The target is a TIGR00295 family protein from Candidatus Bathyarchaeota.

Target sequence: MNRIPSREEAEKILVEVGCPRIVIEHSKAVANLAVKIAKKIAEKGFKVDIKLVEAGAILHDIGRVRTRSVFHGYYGGEIARKLNFPENLVNIIEKHVGAGIPLEEAVKIGLPAKSFMLETLEEKIVAYADKRIKHNKVIGFEECLNEFRKKLGENHPAIERLKNLHKEIYKILGHDMF

Starting binder sequence: MLEKIKKFVAKLFDDEENRKLNVKFFLYLLEEYGGDYKAAAKQFIRENFWDYGDEEEREELMKLI

Co-folded model of the target and the binder:
Amino acid sequence: MNRIPSREEAEKILVEVGCPRIVIEHSKAVANLAVKIAKKIAEKGFKVDIKLVEAGAILHDIGRVRTRSVFHGYYGGEIARKLNFPENLVNIIEKHVGAGIPLEEAVKIGLPAKSFMLETLEEKIVAYADKRIKHNKVIGFEECLNEFRKKLGENHPAIERLKNLHKEIYKILGHDMF
Amino acid sequence: MLEKIKKFVAKLFDDEENRKLNVKFFLYLLEEYGGDYKAAAKQFIRENFWDYGDEEEREELMKLI
């Protein structure tokens, strides 16, 4: 499929590849929030591909059919490539883990030697929305940071990257979106 | 619970790519924790059992470390 799928097509793909129901429910919640953020950013005059954001959010965890680990972004990107999705959609899926993974961290943990840092606004919106959802509910930013600290450790460099991602979205919106 | 844990462990090694990535990731964690294999094992569990509904399994696995 060499185009951005509709939301319905993307949800059907998750079912067909065998994603558990809990993953599908999470992905729907992330998509609802991501689209809200994207629309508000577009209202501020930024160019945002809302269909790309929605499809990327639905599909972001497709790699969980292979793994529950930090590698699910990488596997998700590989699945998206095999499905012949456009590279901008593949990038959203592949880069969503944490608040991005720089080259030096990727090498250390065994990922391919390349950057998985967030670059486009669509990539940032999806990754940010994903962190602001615990299962299927929106959480505050401080709770989001606490989840990162519990999962990754108090001094993990991804914590600062998450703070910077939040500041970037906040600057565009002029407020926390809640 | 034990059957879910066995399936998880088996999936870590179910093909060559998964085996290589999970072994490399554990070795990375071991180095980050200065050879403290208990701390590394606990971190490995945290990063694999963080989804909603995983709290009970995570706590049970932590007790085994």
């Amino acid at each position: 499929m060499n185009r951005i799928p509709s939301r319905e097509e993307a949800e059907k793909i998750l079912v067909e590849v065998g994603c558990p129901r809990i993953v599908i429910e999470h992905s729907k919640a992330v998509a609802n929030l991501a689209v809200k953020i994207a629309k508000k950013i577009a209202e501020k005059g930024f160019k945002v591909d809302i269909k790309l954001v929605e499809a990327g959010a639905i599909l972001h965890d497709i790699g969980r059919v292979r793994t529950r680990s930090v590698f699910h972004g990488y596997y998700g990107g590989e699945i998206a490539r095999k499905l012949n999705f456009p590279e901008n959609l593949v990038n959203i899926i592949e880069k969503h883990v944490g608040a991005g993974i720089p080259l030096e961290e990727a090498v250390k943990i065994g990922l391919p030697a390349k950057s998985f840092m967030l670059e486009t606004l669509e990539e940032k919106i999806v990754a940010y929305a994903d962190k602001r959802i615990k299962h299927n509910k929106v959480i505050g930013f401080e709770e989001c940071l606490n989840e990162f600290r519990k999962k990754l450790g108090e001094n993990h460099p991804a914590i600062e990257r998450l703070k910077n991602l939040h500041k970037e979205i906040y600057k565009i919106l002029g407020h926390d979106m809640f | 619970m034990l059957e879910k844990i066995k399936k998880f462990v088996a999936k870590l090694f179910d093909d060559e790519e998964n085996r290589k990535l999970n072994v490399k990731f554990f070795l990375y964690l071991l180095e980050e924790y200065g050879g403290d294999y208990k701390a590394a094992a606990k971190q490995f569990i945290r990063e694999n059992f963080w989804d909603y509904g995983d709290e009970e399994e995570r706590e049970e696995l932590m007790k085994l470390i």

Nothing here was measured: every structure and every effect on binding is a computed prediction.

Is proline in place of the binder's Trp50 predicted to make it hold the target better? This loop tryptophan hydrogen-bonds to the target's Glu147 and lies against Lys150 and Lys151.

Result: No, predicted binding is worse, and the starting design remains the current lead. The variant has no reliable pose. Proline offers neither the broad ring nor its hydrogen-bond donor, which probably explains the loss.

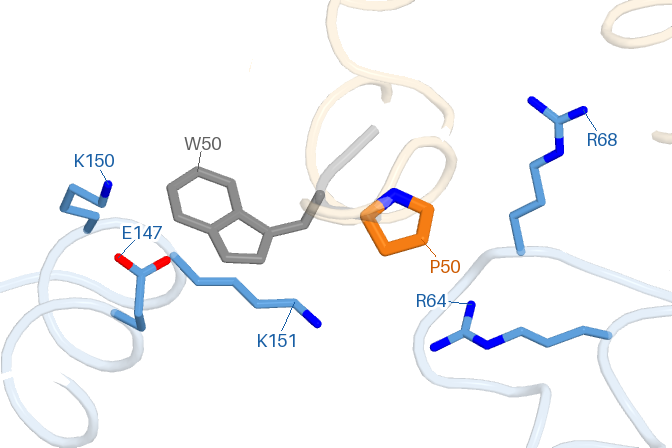
Proline in place of Trp50 near Glu147, Lys150 and Lys151, with the old side chain gray, the new one orange and target residues blue. In every panel, a dashed line is a polar contact in that particular model; the text counts only contacts that most of the models share.

Suppose serine goes in place of Leu21, which sits on the binder's second helix against the target's Phe71, Tyr74, Tyr75 and Gly110. Would that be an upgrade?

Result: No, a large predicted downgrade, with no dependable pose. This aromatic patch seems to need a nonpolar partner, and serine is too small and polar to cover it.

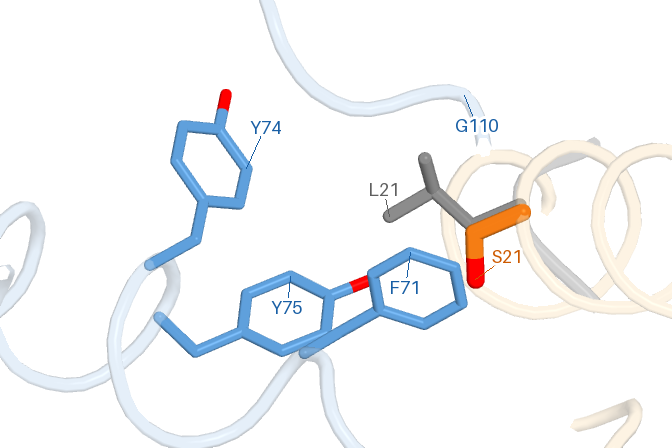
Serine in place of Leu21, laid onto the earlier pose beside the target's Phe71, Tyr74, Tyr75 and Gly110.

Is modelled binding better or worse with tryptophan in place of Asn18, glutamate in place of Gln43 and tyrosine in place of Asp54? The old residues respectively hydrogen-bond to the target's Tyr75, hydrogen-bond to its Lys151 backbone and form a salt bridge with its Arg68.

Result: Far worse, by prediction, and the binder cannot be placed with confidence. Three polar interactions are disturbed at once, so no single swap can be blamed.

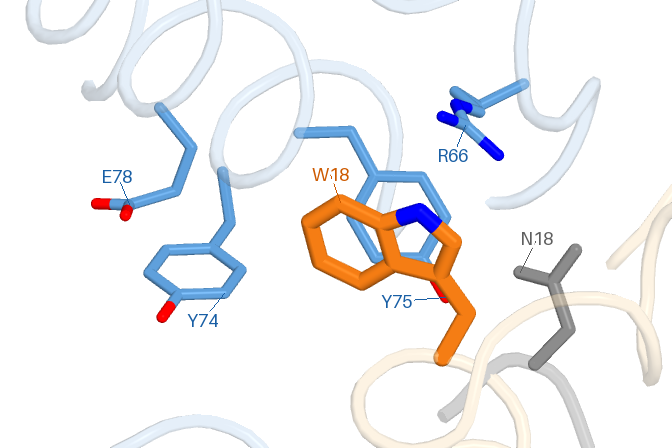
Tryptophan in place of Asn18, near the target's Arg66, Tyr74, Tyr75 and Glu78.

Which way does predicted affinity move with proline in place of Leu21, arginine in place of Tyr52 and asparagine in place of Asp54? Leu21 covers the target's aromatic patch, Tyr52 touches its Ile22 and His135, and Asp54 pairs with its Arg68.

Result: Steeply downward, leaving no trustworthy pose. Proline may distort the second helix as well as uncover the patch, though the other swaps could contribute.

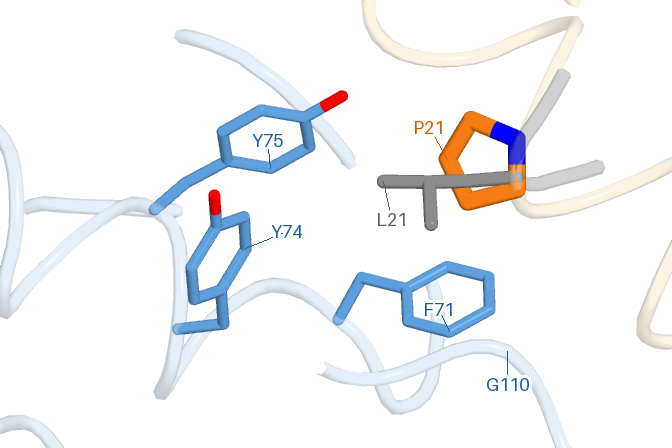
Proline in place of Leu21, laid onto the earlier pose beside the target's Phe71, Tyr74, Tyr75 and Gly110.

Is the binder expected to stick better with tyrosine in place of Lys11, lysine in place of Leu21 and aspartate in place of Glu47? The originals rest on the target's Arg66, aromatic patch and Leu152, respectively.

Result: No, modelled binding is much worse and the pose is uncertain. A charge at position 21 plausibly suits the nonpolar patch poorly, in keeping with the serine result, but its effect is not isolated.

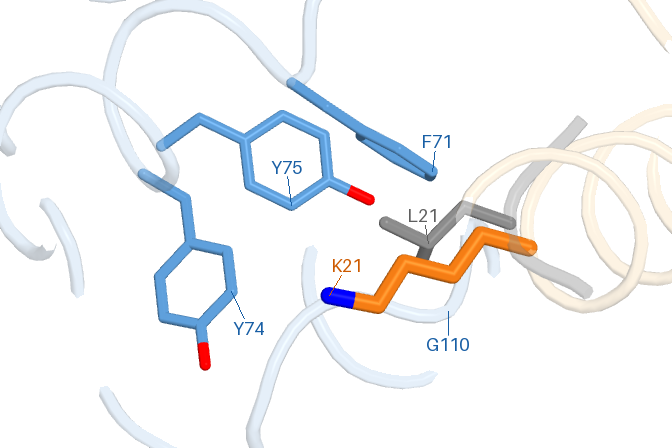
Lysine in place of Leu21, by the target's Phe71, Tyr74, Tyr75 and Gly110.

Suppose a design has tryptophan in place of Asn18, serine in place of Arg46 and isoleucine in place of Tyr52. Asn18 bonds to the target's Tyr75, Arg46 leans on its Lys151, and Tyr52 meets its Ile22 and His135. Is that an upgrade?

Result: No, it is predicted to be a severe downgrade, without a credible pose. Both designs with Trp18 fare badly, hinting that the ring is too bulky, although each carries other swaps.

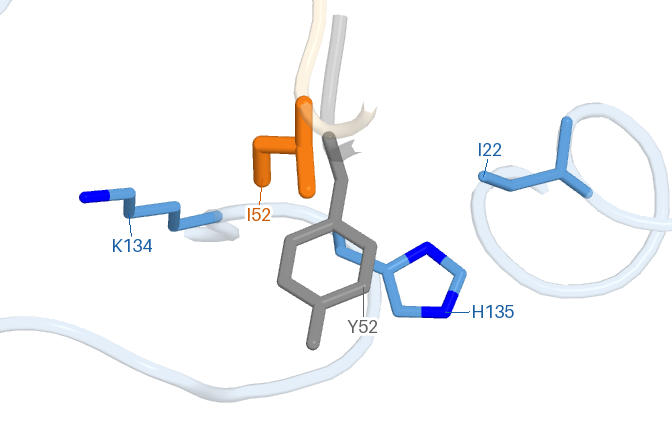
Isoleucine in place of Tyr52, laid onto the earlier pose near the target's Ile22, Lys134 and His135.

Is a design with glycine in place of Glu17, valine in place of Trp50 and glutamate in place of Tyr52 predicted to bind better or worse than the current lead? Glu17 hydrogen-bonds to the target's Tyr74 and touches Tyr75, while the two loop rings contact its Glu147, Lys150, Lys151, Ile22 and His135.

Result: Much worse in the prediction, again with no settled pose. Losing both rings probably strips away considerable packing, and glycine may also loosen the helix.

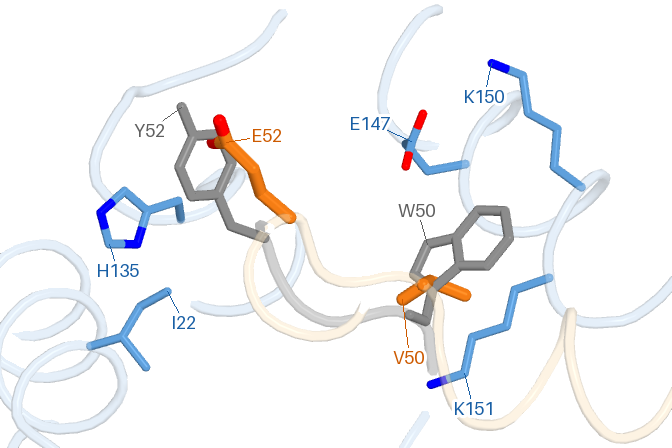
Valine in place of Trp50 and glutamate in place of Tyr52, laid onto the earlier pose near the target's Ile22, His135, Glu147, Lys150 and Lys151.

Where does computed affinity go with aspartate in place of Asn18, methionine in place of Phe49 and phenylalanine in place of Tyr52? Asn18 bonds to the target's Tyr75, Phe49 rests on its Arg68, and Tyr52 touches its Ile22 and His135.

Result: Sharply upward in the prediction, so this design becomes the current lead. Asp18 hydrogen-bonds to the target's Thr67 and Ser69 and keeps hold of Tyr75 through packing and a backbone hydrogen bond. Met49 still meets Arg68, while Phe52 settles against the target's Ile22, Val23, His26 and Arg64.

Elsewhere, the binder's Phe13 and Asn22 reach the target's Ser69, and Asn22 also touches Phe71. The binder's Glu17 loses its tyrosine contacts and Asp54 its salt bridge. Aspartate likely suits the neighboring hydroxyl donors, and dropping the tyrosine hydroxyl may let ring 52 sit in a less polar spot, but the credit cannot be divided.

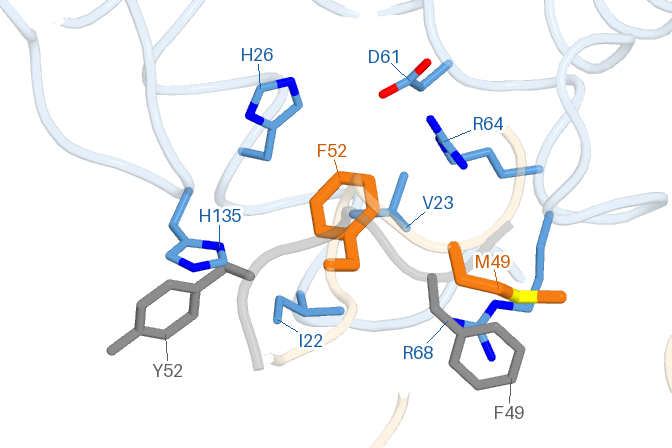
Phenylalanine in place of Tyr52 and methionine in place of Phe49, with the target's Ile22, Val23, His26, Arg64 and Arg68.

Does isoleucine in place of Tyr28 improve the binder's predicted grip? This tyrosine on the second helix lies against the target's Lys108 and Ile109.

Result: No, predicted binding falls a long way and no convincing pose emerges. A short, branched side chain probably cannot span the surface that the flat ring covers.

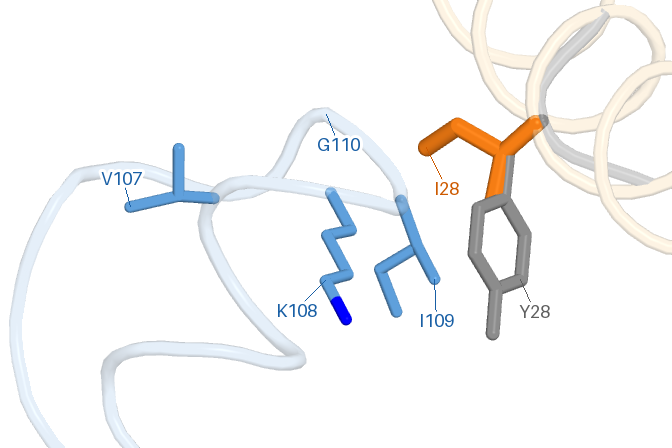
Isoleucine in place of Tyr28, laid onto the earlier pose by the target's Val107, Lys108, Ile109 and Gly110.

Suppose the swap is glutamate in place of Asp51, a loop residue that now forms salt bridges with the target's Arg64 and Lys151. Is that an upgrade?

Result: No, a predicted downgrade. Glu51 keeps Arg64 but loses Lys151 and comes close to the target's negatively charged Asp61. The extra carbon apparently carries the same charge into a less favorable spot.

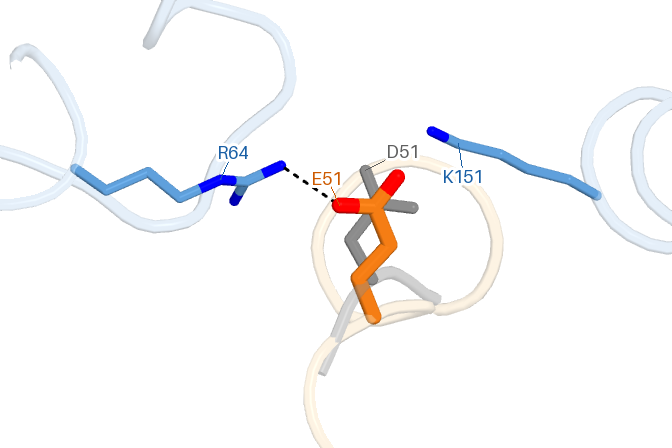
Glutamate in place of Asp51, with the target's Arg64 and Lys151.

Is the design with lysine in place of Leu61 predicted to bind better or worse than the current lead? This leucine, on the binder's fourth helix, makes no lasting contact with the target.

Result: Better, as modelled, and the swap is carried forward. Lys61 has no persistent target contact either, although the binder's Arg46 now rests on the target's Lys151. The contacts do not clearly explain the gain.

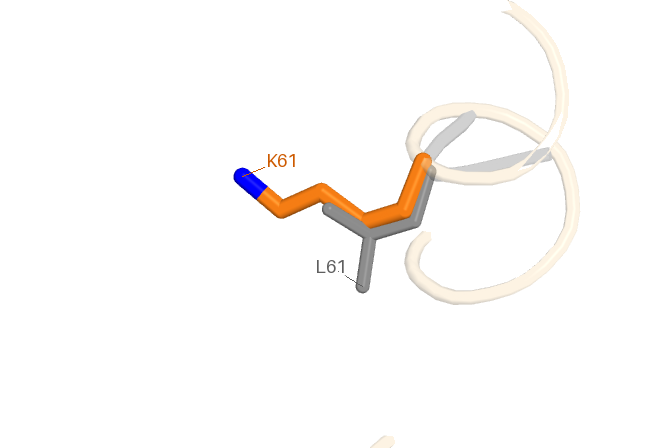
Lysine in place of Leu61, with no target residue close enough to draw.

How does modelled affinity shift with phenylalanine in place of Tyr28, tyrosine in place of Asn48 and tyrosine in place of Trp50? Tyr28 covers the target's Lys108 and Ile109, Asn48 touches its Ser69 and hydrogen-bonds to its Val70 backbone, and Trp50 engages its Glu147, Lys150 and Lys151.

Result: Far downward, by prediction. Phe28 preserves the old contacts, but Tyr48 trades its partners for the target's Arg68. Tyr50 keeps Glu147 while losing both lysines, and the binder's Arg46 slips off Lys151. Positions 48 and 50 look the likelier causes, though neither is isolated.

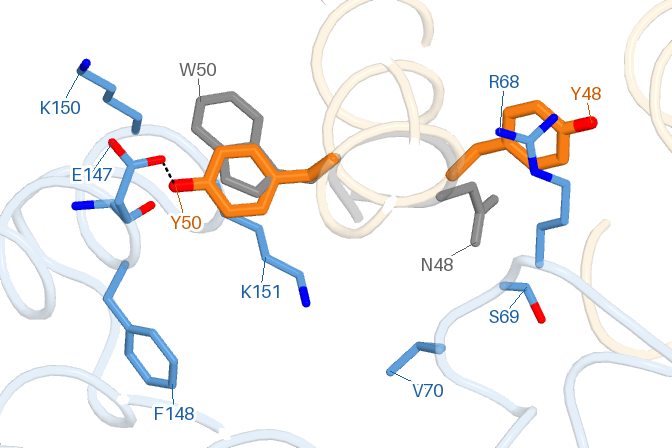
Tyrosine in place of both Trp50 and Asn48, with the target's Arg68, Ser69, Val70, Glu147, Lys150 and Lys151.

Is aspartate in place of Asn48 expected to help the binder stick? This asparagine on the third helix contacts the target's Ser69 and bonds to its Val70 backbone.

Result: No, computed binding is much worse, with no reliable pose. Aspartate has nearly the same shape but adds a charge and cannot donate a side-chain hydrogen bond. Together with the tyrosine variant, this suggests that the site needs a small, neutral amide.

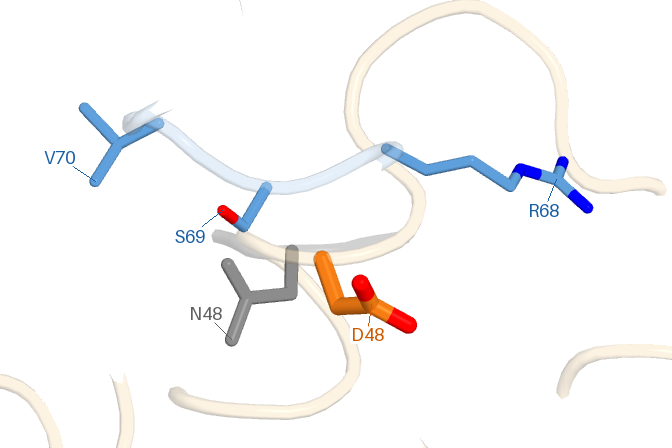
Aspartate in place of Asn48, beside the target's Arg68, Ser69 and Val70.

Suppose phenylalanine goes in place of Met49, which in the current lead only grazes the target's Arg68. Would that be an upgrade?

Result: Yes, a predicted upgrade, and it becomes the current lead. The restored ring lies against Arg68, probably giving arginine's flat, charged group a better surface than methionine does. The gain comes despite the binder's Lys61 now sitting near that same positive charge. It also suggests that Met49 was not the source of the earlier three-swap improvement.

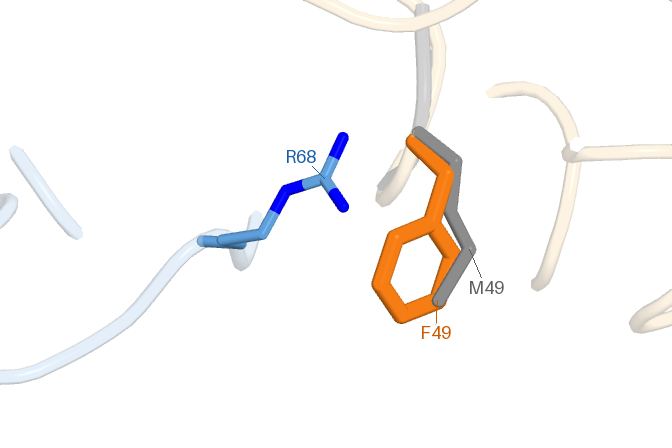
Phenylalanine in place of Met49, next to the target's Arg68.

Is computed binding better or worse with lysine in place of Glu57? In the current lead, this glutamate on the fourth helix forms a salt bridge with the target's Arg68.

Result: Worse; predicted binding drops. Lys57 puts a positive charge beside Arg68, likely turning attraction into repulsion. The binder's Lys61 is no longer near that arginine, but its Asp51 loses the salt bridge to the target's Lys151.

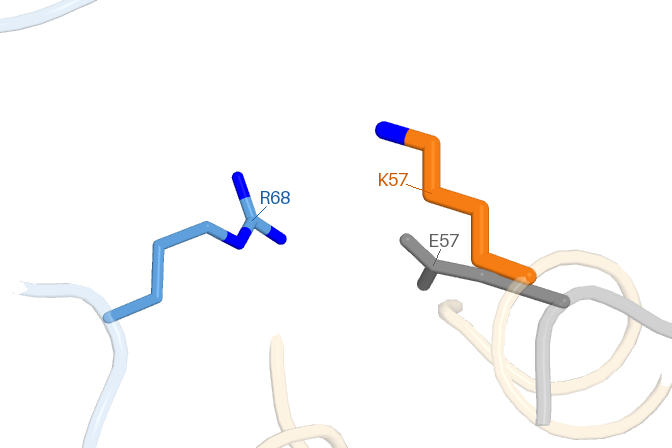
Lysine in place of Glu57, next to the target's Arg68.

Which direction does expected affinity take with glutamine in place of Glu17, valine in place of Phe49 and aspartate in place of Trp50? Glu17 now pairs with the target's Arg66 and touches Tyr75, Phe49 covers its Arg68, and Trp50 holds its Glu147, Lys150 and Lys151.

Result: Strongly downward in the prediction. Gln17 only brushes its former partners, and Val49 has no stable contact. Asp50 turns to a salt bridge with Arg68, and the binder's Arg46 loses a hydrogen bond to the target's Lys150 backbone. The new charge pair apparently cannot make up for these combined losses.

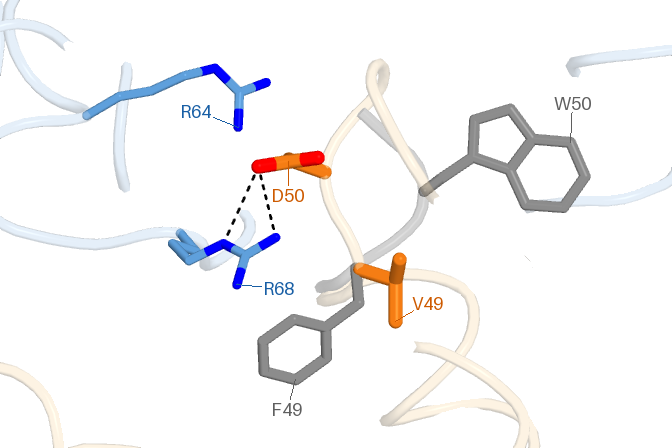
Aspartate in place of Trp50 and valine in place of Phe49, with the old binder laid onto the new pose near the target's Arg64 and Arg68.

The best design overall carries aspartate in place of Asn18, phenylalanine in place of Tyr52 and lysine in place of Leu61, with position 49 back to phenylalanine. It is predicted to bind far better than the starting design, and its modelled interface is confident.

Final binder sequence: MLEKIKKFVAKLFDDEEDRKLNVKFFLYLLEEYGGDYKAAAKQFIRENFWDFGDEEEREEKMKLI

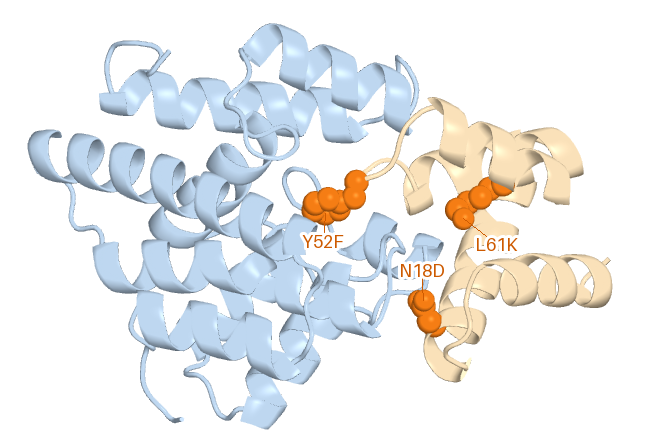
The whole final complex, with the target pale blue, the binder pale orange and side chains that differ from the start shown as orange spheres.

The predictions favor a binder whose second helix covers the target's nonpolar surface: leucine at 21 against Phe71, Tyr74 and Tyr75, and a ring at 28 against Lys108 and Ile109. Phe25 lies between them, though it is never varied. They also favor a run of aromatic residues, with phenylalanine at 49 on the target's Arg68, tryptophan at 50 on its Glu147, Lys150 and Lys151, and phenylalanine at 52 by its Ile22 and Val23.

Around this packing, the favored polar groups are precisely fitted: asparagine at 48 for the target's Val70 backbone, aspartate at 51 for its Arg64 and Lys151, glutamate at 57 for its Arg68, and aspartate at 18 for its Thr67 and Ser69. Asp18 and Phe52 are supported only jointly, and the benefit of Lys61 is unexplained. The predictions argue against polar residues or proline at 21, smaller side chains in place of the rings at 28, 49 and 50, a positive charge at 57, and even conservative swaps at 48 and 51.